# Reviewing a nanobody design against DUF498

The target is DUF498 from Desulfonema limicola, possibly a single domain of the protein: MKSPIIEAIQWGSMKLEGYPSGRDFMIYPGGAKSWDWNESNTSHEKGIQPKDIQFLIDKGAVNIVLATGMNSRLKVSDAAIEFLEKTGIEYCILSTEDAVKEYNRLASTIPVGGLFHTTC

The starting binder is a 113-residue nanobody (VHH): QVQLVESGGGLVQPGRSLRLSCAASGYYFFLLAMAWYRQAPGKQRELVASIRSRGRTKYADSVKGRFTISRDNGKNTVYLQMNSLKPEDTAVYYCNVPYRNYWGQGTQVTVSS

Here is the predicted structure of the unmutated complex.
């Protein structure tokens, strides 16, 4: 299954191939959906949580891109780092602009998943 | 989906070597992290070694310097070279994709004098 291409990015908005624009996305092989931080107890203080990464893996991702926001204010939690290291899945953690570039590069050839935040 | 088949186990004397193989099927093998786990009778399954798709490895402290994990993406195979085997290495060895529920059937390694 193909991971959707990110067509455009700006502060507070991201446009994916075949999806309405949105602020926060989970993107994975075969689709994308709005990333609801309440479902995983994600916040700027607590950071990205393992549950959201597991979701991408369950959708078939073999590589993970974690976007930390346009100004890199979203942390990746210690629990999520530990999870990623224990699984051995290839991942990167980048500001959102750099994350979009790397995600699109990977999506052209492999089943990549990503978590994207387009504000802070 | 990935199917995994382990082989190469057996009965060996302490100090000898064995090489385990894990044959995988699936288009994504070269993208997957792979691992070897082992389970001795009455114990929990434990990580022995892992290898990322780009080749970075990790080892349990109890096997560092003795065991080597490697992969051959052309053959869709992961190996565990086990040198200087000890009785405490006796276990069923499983290969696995750590972030997914893909397990092989296991292969028995018995180290006994």
């Amino acid at each position: 299954m193909k991971s959707p291409i990110i067509e455009a990015i700006q502060w507070g908005s991201m446009k994916l191939e075949g999806y309405p624009s949105g602020r926060d996305f989970m993107i994975y092989p075969g689709g994308a959906k709005s990333w609801d931080w309440n479902e995983s107890n994600t916040s700027h203080e607590k950071g990205i949580q393992p549950k959201d990464i597991q979701f991408l893996i369950d959708k078939g991702a073999v590589n993970i891109v974690l976007a930390t926001g346009m100004n890199s204010r979203l942390k990746v939690s210690d629990a999520a780092i530990e999870f990623l290291e224990k699984t051995g899945i290839e991942y990167c953690i980048l500001s959102t602009e750099d994350a979009v570039k790397e995600y699109n590069r990977l999506a052209s050839t492999i089943p990549v998943g990503g978590l994207f935040h387009t504000t802070c | 989906q990935v199917q995994l088949v382990e082989s190469g186990g057996g009965l060996v004397q302490p100090g000898r070597s064995l090489r385990l193989s894990c044959a995988a099927s699936g288009y994504y093998f070269f993208l997957l992290a792979m691992a070897w786990y082992r389970q001795a009778p009455g114990k929990q399954r434990e990580l022995v070694a892992s290898i990322r798709s780009r080749g970075r490895t990790k080892y349990a402290d109890s096997v560092k310097g003795r065991f080597t994990i490697s992969r051959d993406n052309g053959k869709n195979t992961v190996y565990l070279q086990m040198n200087s085997l000890k009785p405490e290495d006796t276990a069923v060895y499983y290969c696995n994709v750590p972030y997914r529920n893909y397990w092989g059937q296991g292969t028995q390694v018995t180290v006994s004098s």

The site under review spans helical residues of the target (I57, E85, T87, E102, R105, L106 and T109), the strand residue N63, and loop residues (A61, V62, G88 to E90, I110 and P111). Numbering runs sequentially along each chain, so nanobody positions do not follow an antibody numbering scheme.

However plausible they look, all structures and binding effects here are computed, not measured. Each variant is built on the current lead, the best design up to that point, and compared with it. The starting nanobody, which the prediction cannot place reliably on the target, is the first lead.

## 1. Y99R

Y99R, in CDR3 of the binder, is predicted to disfavor binding to the target. An aromatic ring gives way to a flexible, positively charged side chain. Neither version has a dependable pose, so no particular contact can be blamed, and the lead keeps its tyrosine.

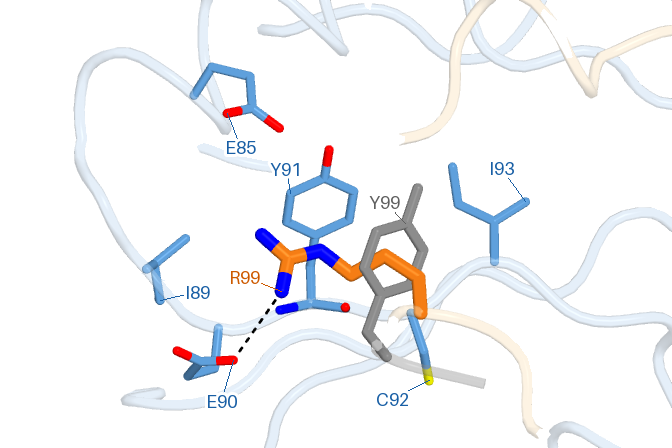
Y99R near target E85, I89, E90 and Y91, with the old binder laid onto the new pose, the old side chain in gray, the new one in orange and target residues in blue. The close-ups each come from a single predicted structure, whose polar contacts are dashed; some don't hold up in repeat predictions, and the text doesn't count them.

## 2. R56S

R56S in CDR2 leaves the nanobody about as good a binder in the prediction. Serine removes a positive charge and most of the side chain's reach. With the placement uncertain both before and after, this says little about what the position could contribute. R56 stays.

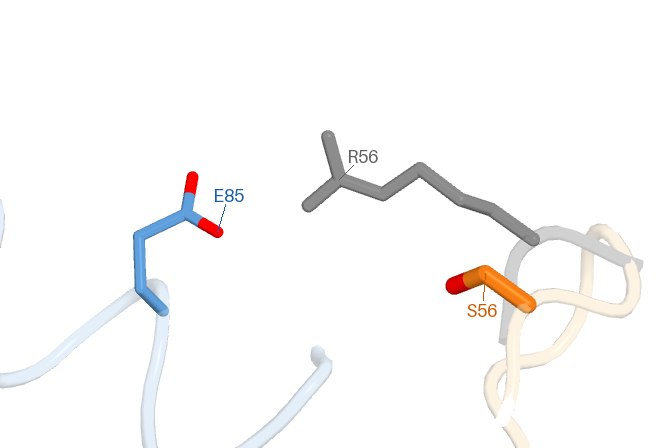
R56S, shown with target E85.

## 3. R52E and Y99T

The binder is modified through R52E in CDR2 and Y99T in CDR3, and its predicted affinity falls. One replacement reverses a charge, while the other swaps a ring for a small polar group. There is still no reliable pose, and the loss cannot be assigned to either alone. Both are dropped.

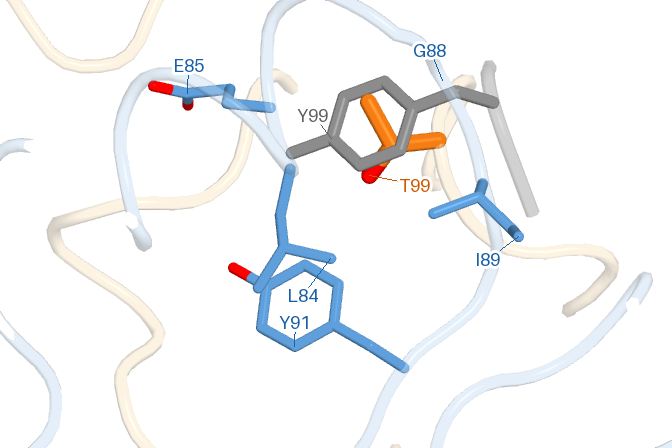
Y99T near target L84, E85, G88, I89 and Y91, with the old binder laid onto the new pose.

## 4. S53V and P98D

The variant carrying S53V in CDR2 and P98D in CDR3 has a lower computed affinity. Valine removes a hydroxyl, and aspartate puts a charge in place of a ring that restrains the backbone. Either could matter, but no trustworthy contacts are available to decide between them. The starting design remains the current lead.

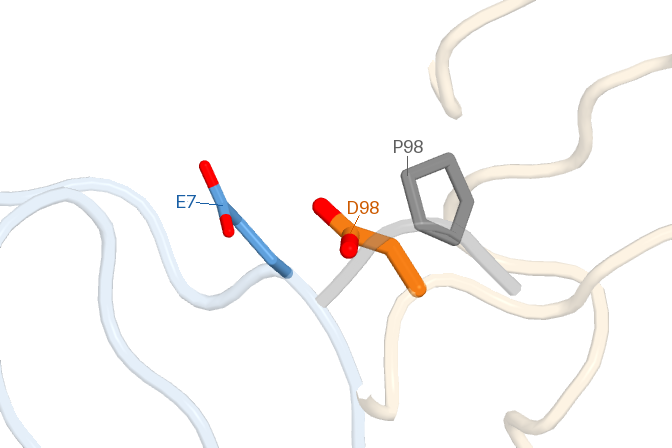
P98D near target E7, with the old binder laid onto the new pose.

## 5. Y99W

Y99W within CDR3 is expected to disfavor binding. Tryptophan preserves aromatic character and adds bulk, yet the nanobody still finds no settled placement. A larger ring is no remedy here, for reasons the model leaves open, and it is not kept.

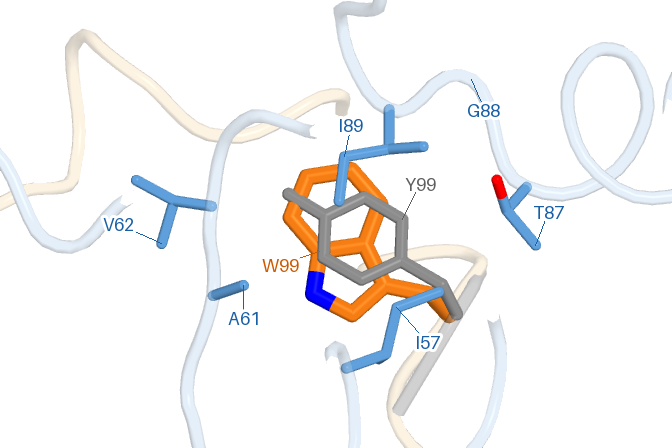
Y99W, shown with target I57, A61, V62, T87, G88 and I89.

## 6. Y28L

Y28L in CDR1 makes the nanobody a stronger predicted binder. The complex now has a credible pose, in which the new leucine rests against target P111. Elsewhere, binder L31 meets target V62 and I110, and binder Y99 meets target I57, T87 and I89.

Leucine is a reasonable partner for proline's nonpolar ring, although removing the bulky tyrosine may matter as much as the new contact. This variant becomes the current lead.

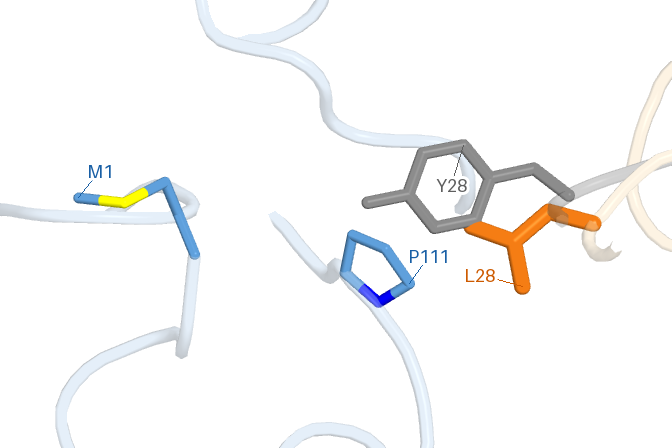
Y28L, shown with target M1 and P111.

## 7. L31D

With L31D in CDR1, the binder's predicted affinity falls sharply. The leucine lies against target V62 and I110, and with aspartate in its place the whole pose becomes unreliable. In this arrangement, the replacement probably puts a charge against nonpolar side chains that cannot compensate for its loss of water. The lead retains L31.

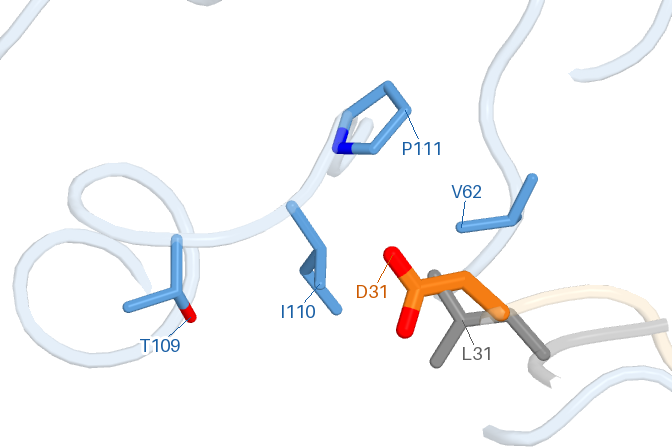
L31D, shown with target V62, T109, I110 and P111.

## 8. Y99P

The Y99P variant's modelled affinity increases. Tyrosine at this CDR3 position contacts target I57, T87 and I89, while proline keeps the two isoleucines and gives up T87. A compact, nonpolar ring that stiffens the loop may suit this patch better than the large or polar residues tried earlier, though those were tested before Y28L.

The pose also shifts. Binder Y27 gains target I110, binder L28 moves from target P111 to T109, and binder L31 trades target V62 for L106. Binder A33 loses its contact with target G88. The benefit may therefore come partly from reseating CDR1. Y99P is carried forward.

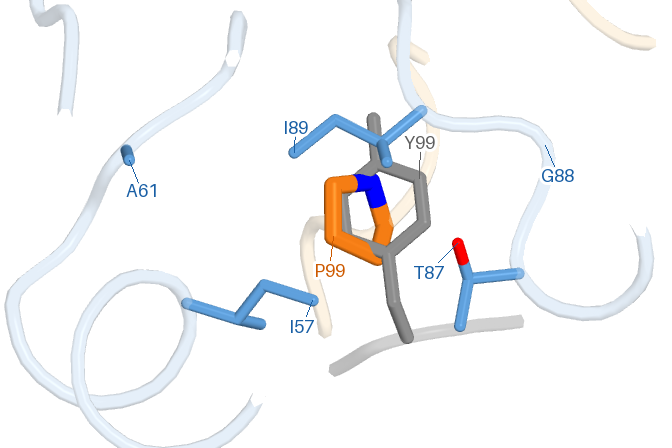
Y99P, shown with target I57, A61, T87, G88 and I89.

## 9. R100M

R100M in CDR3 has a roughly neutral influence on predicted binding. The arginine has no consistent partner on the target, and methionine only grazes target V62. Little is lost or gained at the interface, which fits the outcome. The current lead keeps R100.

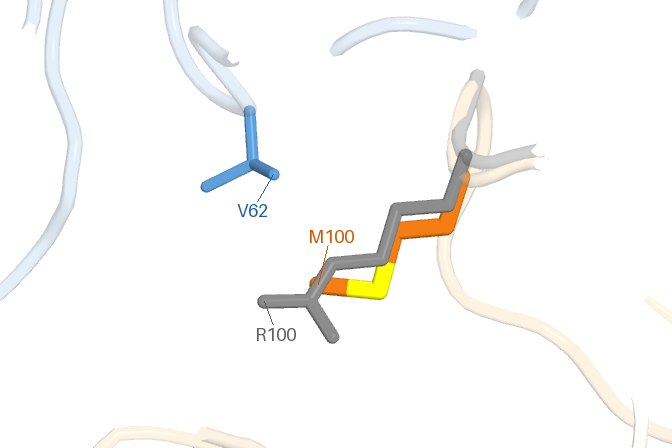
R100M, shown with target V62.

## 10. S53K

S53K in CDR2 leaves a binder that is computed to be about equally good. Serine hydrogen-bonds to target E90 through both its backbone and its side chain. Lysine preserves the backbone bond and lies against E90, but loses the side-chain bond and brings its positive charge close to target R105. The added packing may offset those costs. S53 is retained.

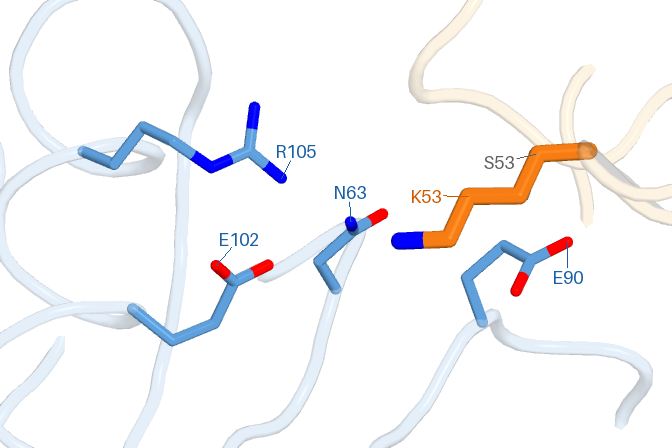
S53K, shown with target N63, E90, E102 and R105.

## 11. L28I

Under L28I in CDR1, the binder's predicted affinity holds about steady. Both isomers rest against target T109. Elsewhere, binder R52 picks up target Y91 while binder L32 loses target V62. The position seems indifferent to this change in branching, and the lead is unchanged.

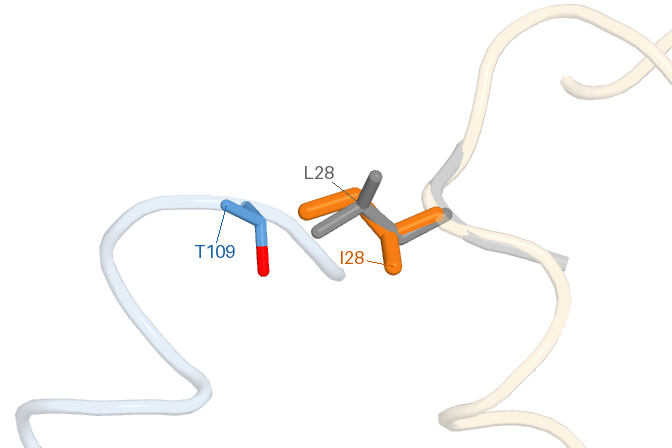
L28I, shown with target T109.

## 12. L31D

The L31D variant, now built on the lead containing P99, has a higher predicted affinity. Leucine here contacts target L106 and I110. Aspartate keeps L106, forms a salt bridge with target R105, and hydrogen-bonds through its backbone to target N63. These gains apparently outweigh the nearby negative charge of target E102. Binder R100 also gains target V62, while binder L28 loses target T109.

The same replacement is strongly unfavorable in variant 7, and the two backgrounds differ only by Y99P. The likely explanation is that the shifted pose brings position 31 within reach of a complementary charge. A rejected replacement can deserve another test once the pose moves. D31 joins the lead.

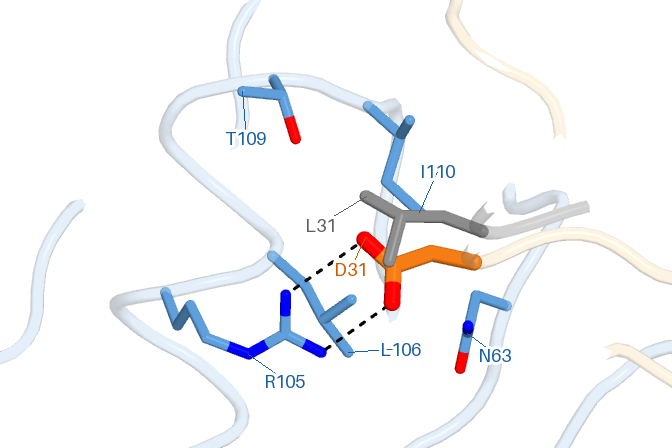
L31D, shown with target N63, R105, L106, T109 and I110.

## 13. F30N

F30N within CDR1 is predicted to favor binding. Neither phenylalanine nor asparagine makes a lasting contact with the target, so the interface does not explain the gain. An effect on loop shape, or the removal of an exposed hydrophobic ring, is possible but unproven. N30 is carried forward.

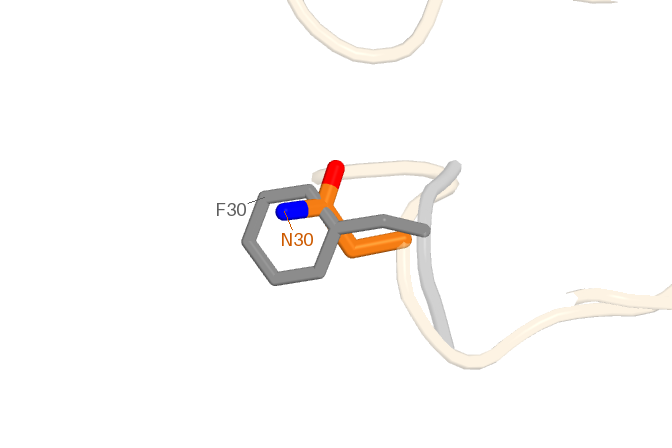
F30N, with no target residue close enough to be drawn.

## 14. L28S and R52Y

L28S in CDR1 and R52Y in CDR2 together leave the nanobody a stronger binder in the model. Position 28 only brushes target I110, whether as leucine or serine. At position 52, arginine forms a salt bridge with target E85, hydrogen-bonds to the backbone of target G88 and I89, and lies against G88 and E90. Tyrosine keeps only the packing with E90, while binder A33 gains a backbone hydrogen bond to that residue.

Giving up so many polar interactions looks costly, but tyrosine may let the binder settle better around target E90. Neither replacement is tested alone, so the credit belongs to the pair, and both enter the current lead.

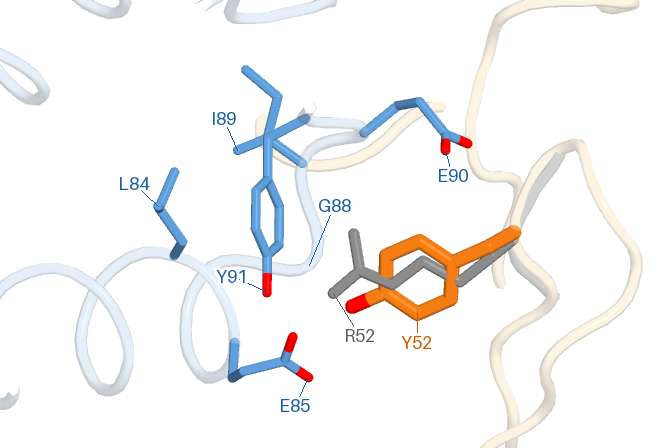
R52Y, shown with target L84, E85, G88, I89, E90 and Y91.

## 15. S53H

When CDR2 is modified through S53H, predicted affinity falls steeply. Histidine keeps both kinds of hydrogen bond that serine makes to target E90 and adds packing against it, so the contacts do not account for the loss.

Size alone is a poor explanation, since lysine is tolerated in variant 10. A rigid ring may be harder to accommodate, particularly beside the newly introduced binder Y52, but that is conjecture. Serine stays.

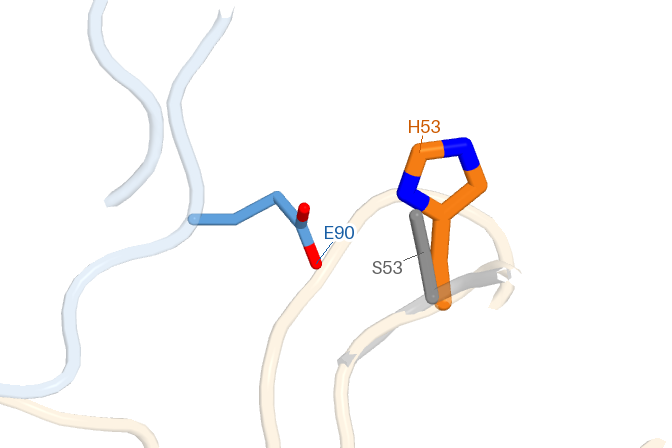
S53H, shown with target E90.

## 16. A33N

The A33N variant's computed affinity decreases greatly. Alanine at this CDR1 position sits against target E90 and hydrogen-bonds to it through the backbone. Asparagine still touches E90 but loses that bond, forming one to the backbone of target G88 instead. The larger side chain probably prevents the close approach that alanine allows. The lead keeps A33.

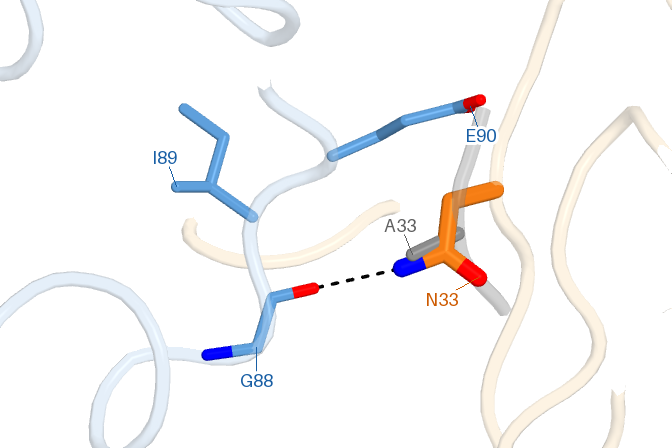
A33N, shown with target G88, I89 and E90.

## 17. Y27F and Y52I

Y27F in CDR1 and Y52I in CDR2 together are predicted to disfavor binding strongly. In the lead, binder Y27 lies against target I110 and P111, and binder Y52 against target E90. The variant no longer has a reliable pose. The first replacement removes only a hydroxyl, while the second exchanges a flat ring for a branched side chain, but their effects cannot be separated. Both tyrosines stay.

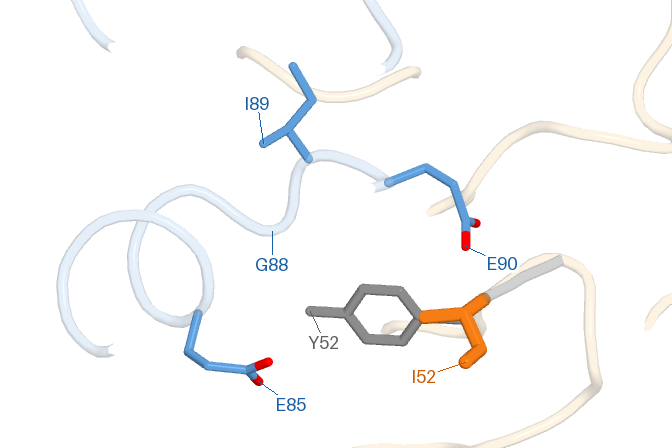
Y52I near target E85, G88, I89 and E90, with the variant laid onto the earlier design's pose.

## 18. A33L

A33L in CDR1 leaves the nanobody a much weaker predicted binder. Alanine's packing and backbone bond with target E90 give way to a complex that cannot be placed with confidence. Leucine and asparagine are similar in size but differ in polarity, so their shared result points to a lack of room. A33 is retained.

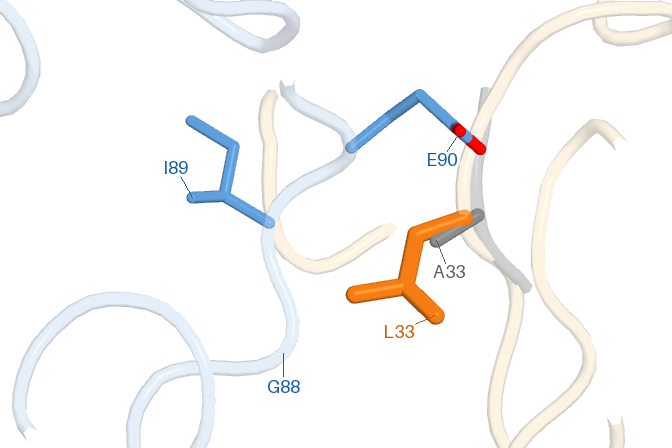
A33L near target G88, I89 and E90, with the variant laid onto the earlier design's pose.

## The resulting design

The best design overall is variant 14: QVQLVESGGGLVQPGRSLRLSCAASGYSFNDLAMAWYRQAPGKQRELVASIYSRGRTKYADSVKGRFTISRDNGKNTVYLQMNSLKPEDTAVYYCNVPPRNYWGQGTQVTVSS

It differs from the start by L28's later replacement with serine (a net Y28S), plus F30N, L31D, R52Y and Y99P. Its predicted binding is far better than the starting nanobody's, and its interface is modelled with confidence.

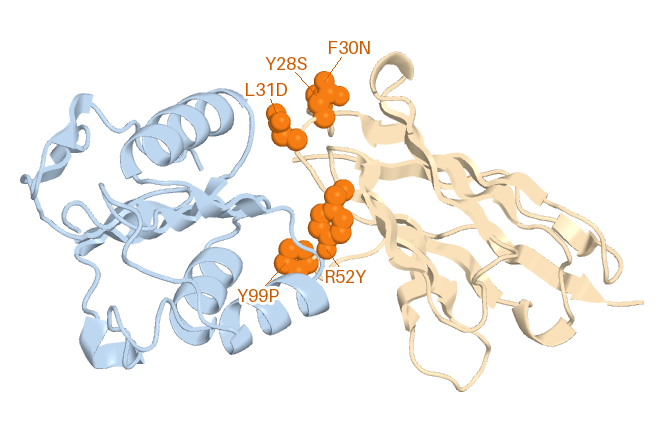
The whole final complex, with the target in pale blue, the binder in pale orange and the side chains that differ from the start as orange spheres.

## What this target wants from a binder

The predictions favor a close fit around target E90. Binder A33 and S53 make backbone hydrogen bonds to it, the S53 hydroxyl adds another, and binder Y52 lies against it. Position 33 appears to need a very small side chain, and serine is the best-supported choice at 53.

Nonpolar contacts flank this center. Binder P99 covers target I57 and I89, binder P98 meets target G88, and binder L32 and V97 share target V62. Binder Y27 lies across target I110 and P111. Compact hydrophobic residues appear to suit the CDR3 side of this interface.

Charges are favored where the pose supplies a partner. Binder D31 pairs with target R105 and also contacts N63 and L106, but its benefit is seen only with P99 present. Binder R56 and K58 both form salt bridges with target E85, although neither is tested in this pose. Positions 28, 30 and 100 contribute little direct contact, and the best design has small polar residues at the first two.

The predictions argue against enlarging position 33, placing histidine at 53, or making Y27F and Y52I together. Arginine and tryptophan at 99 are also disfavored, at least in the starting background. Above all, they caution against judging a charged replacement without checking which target residues it faces in the current pose.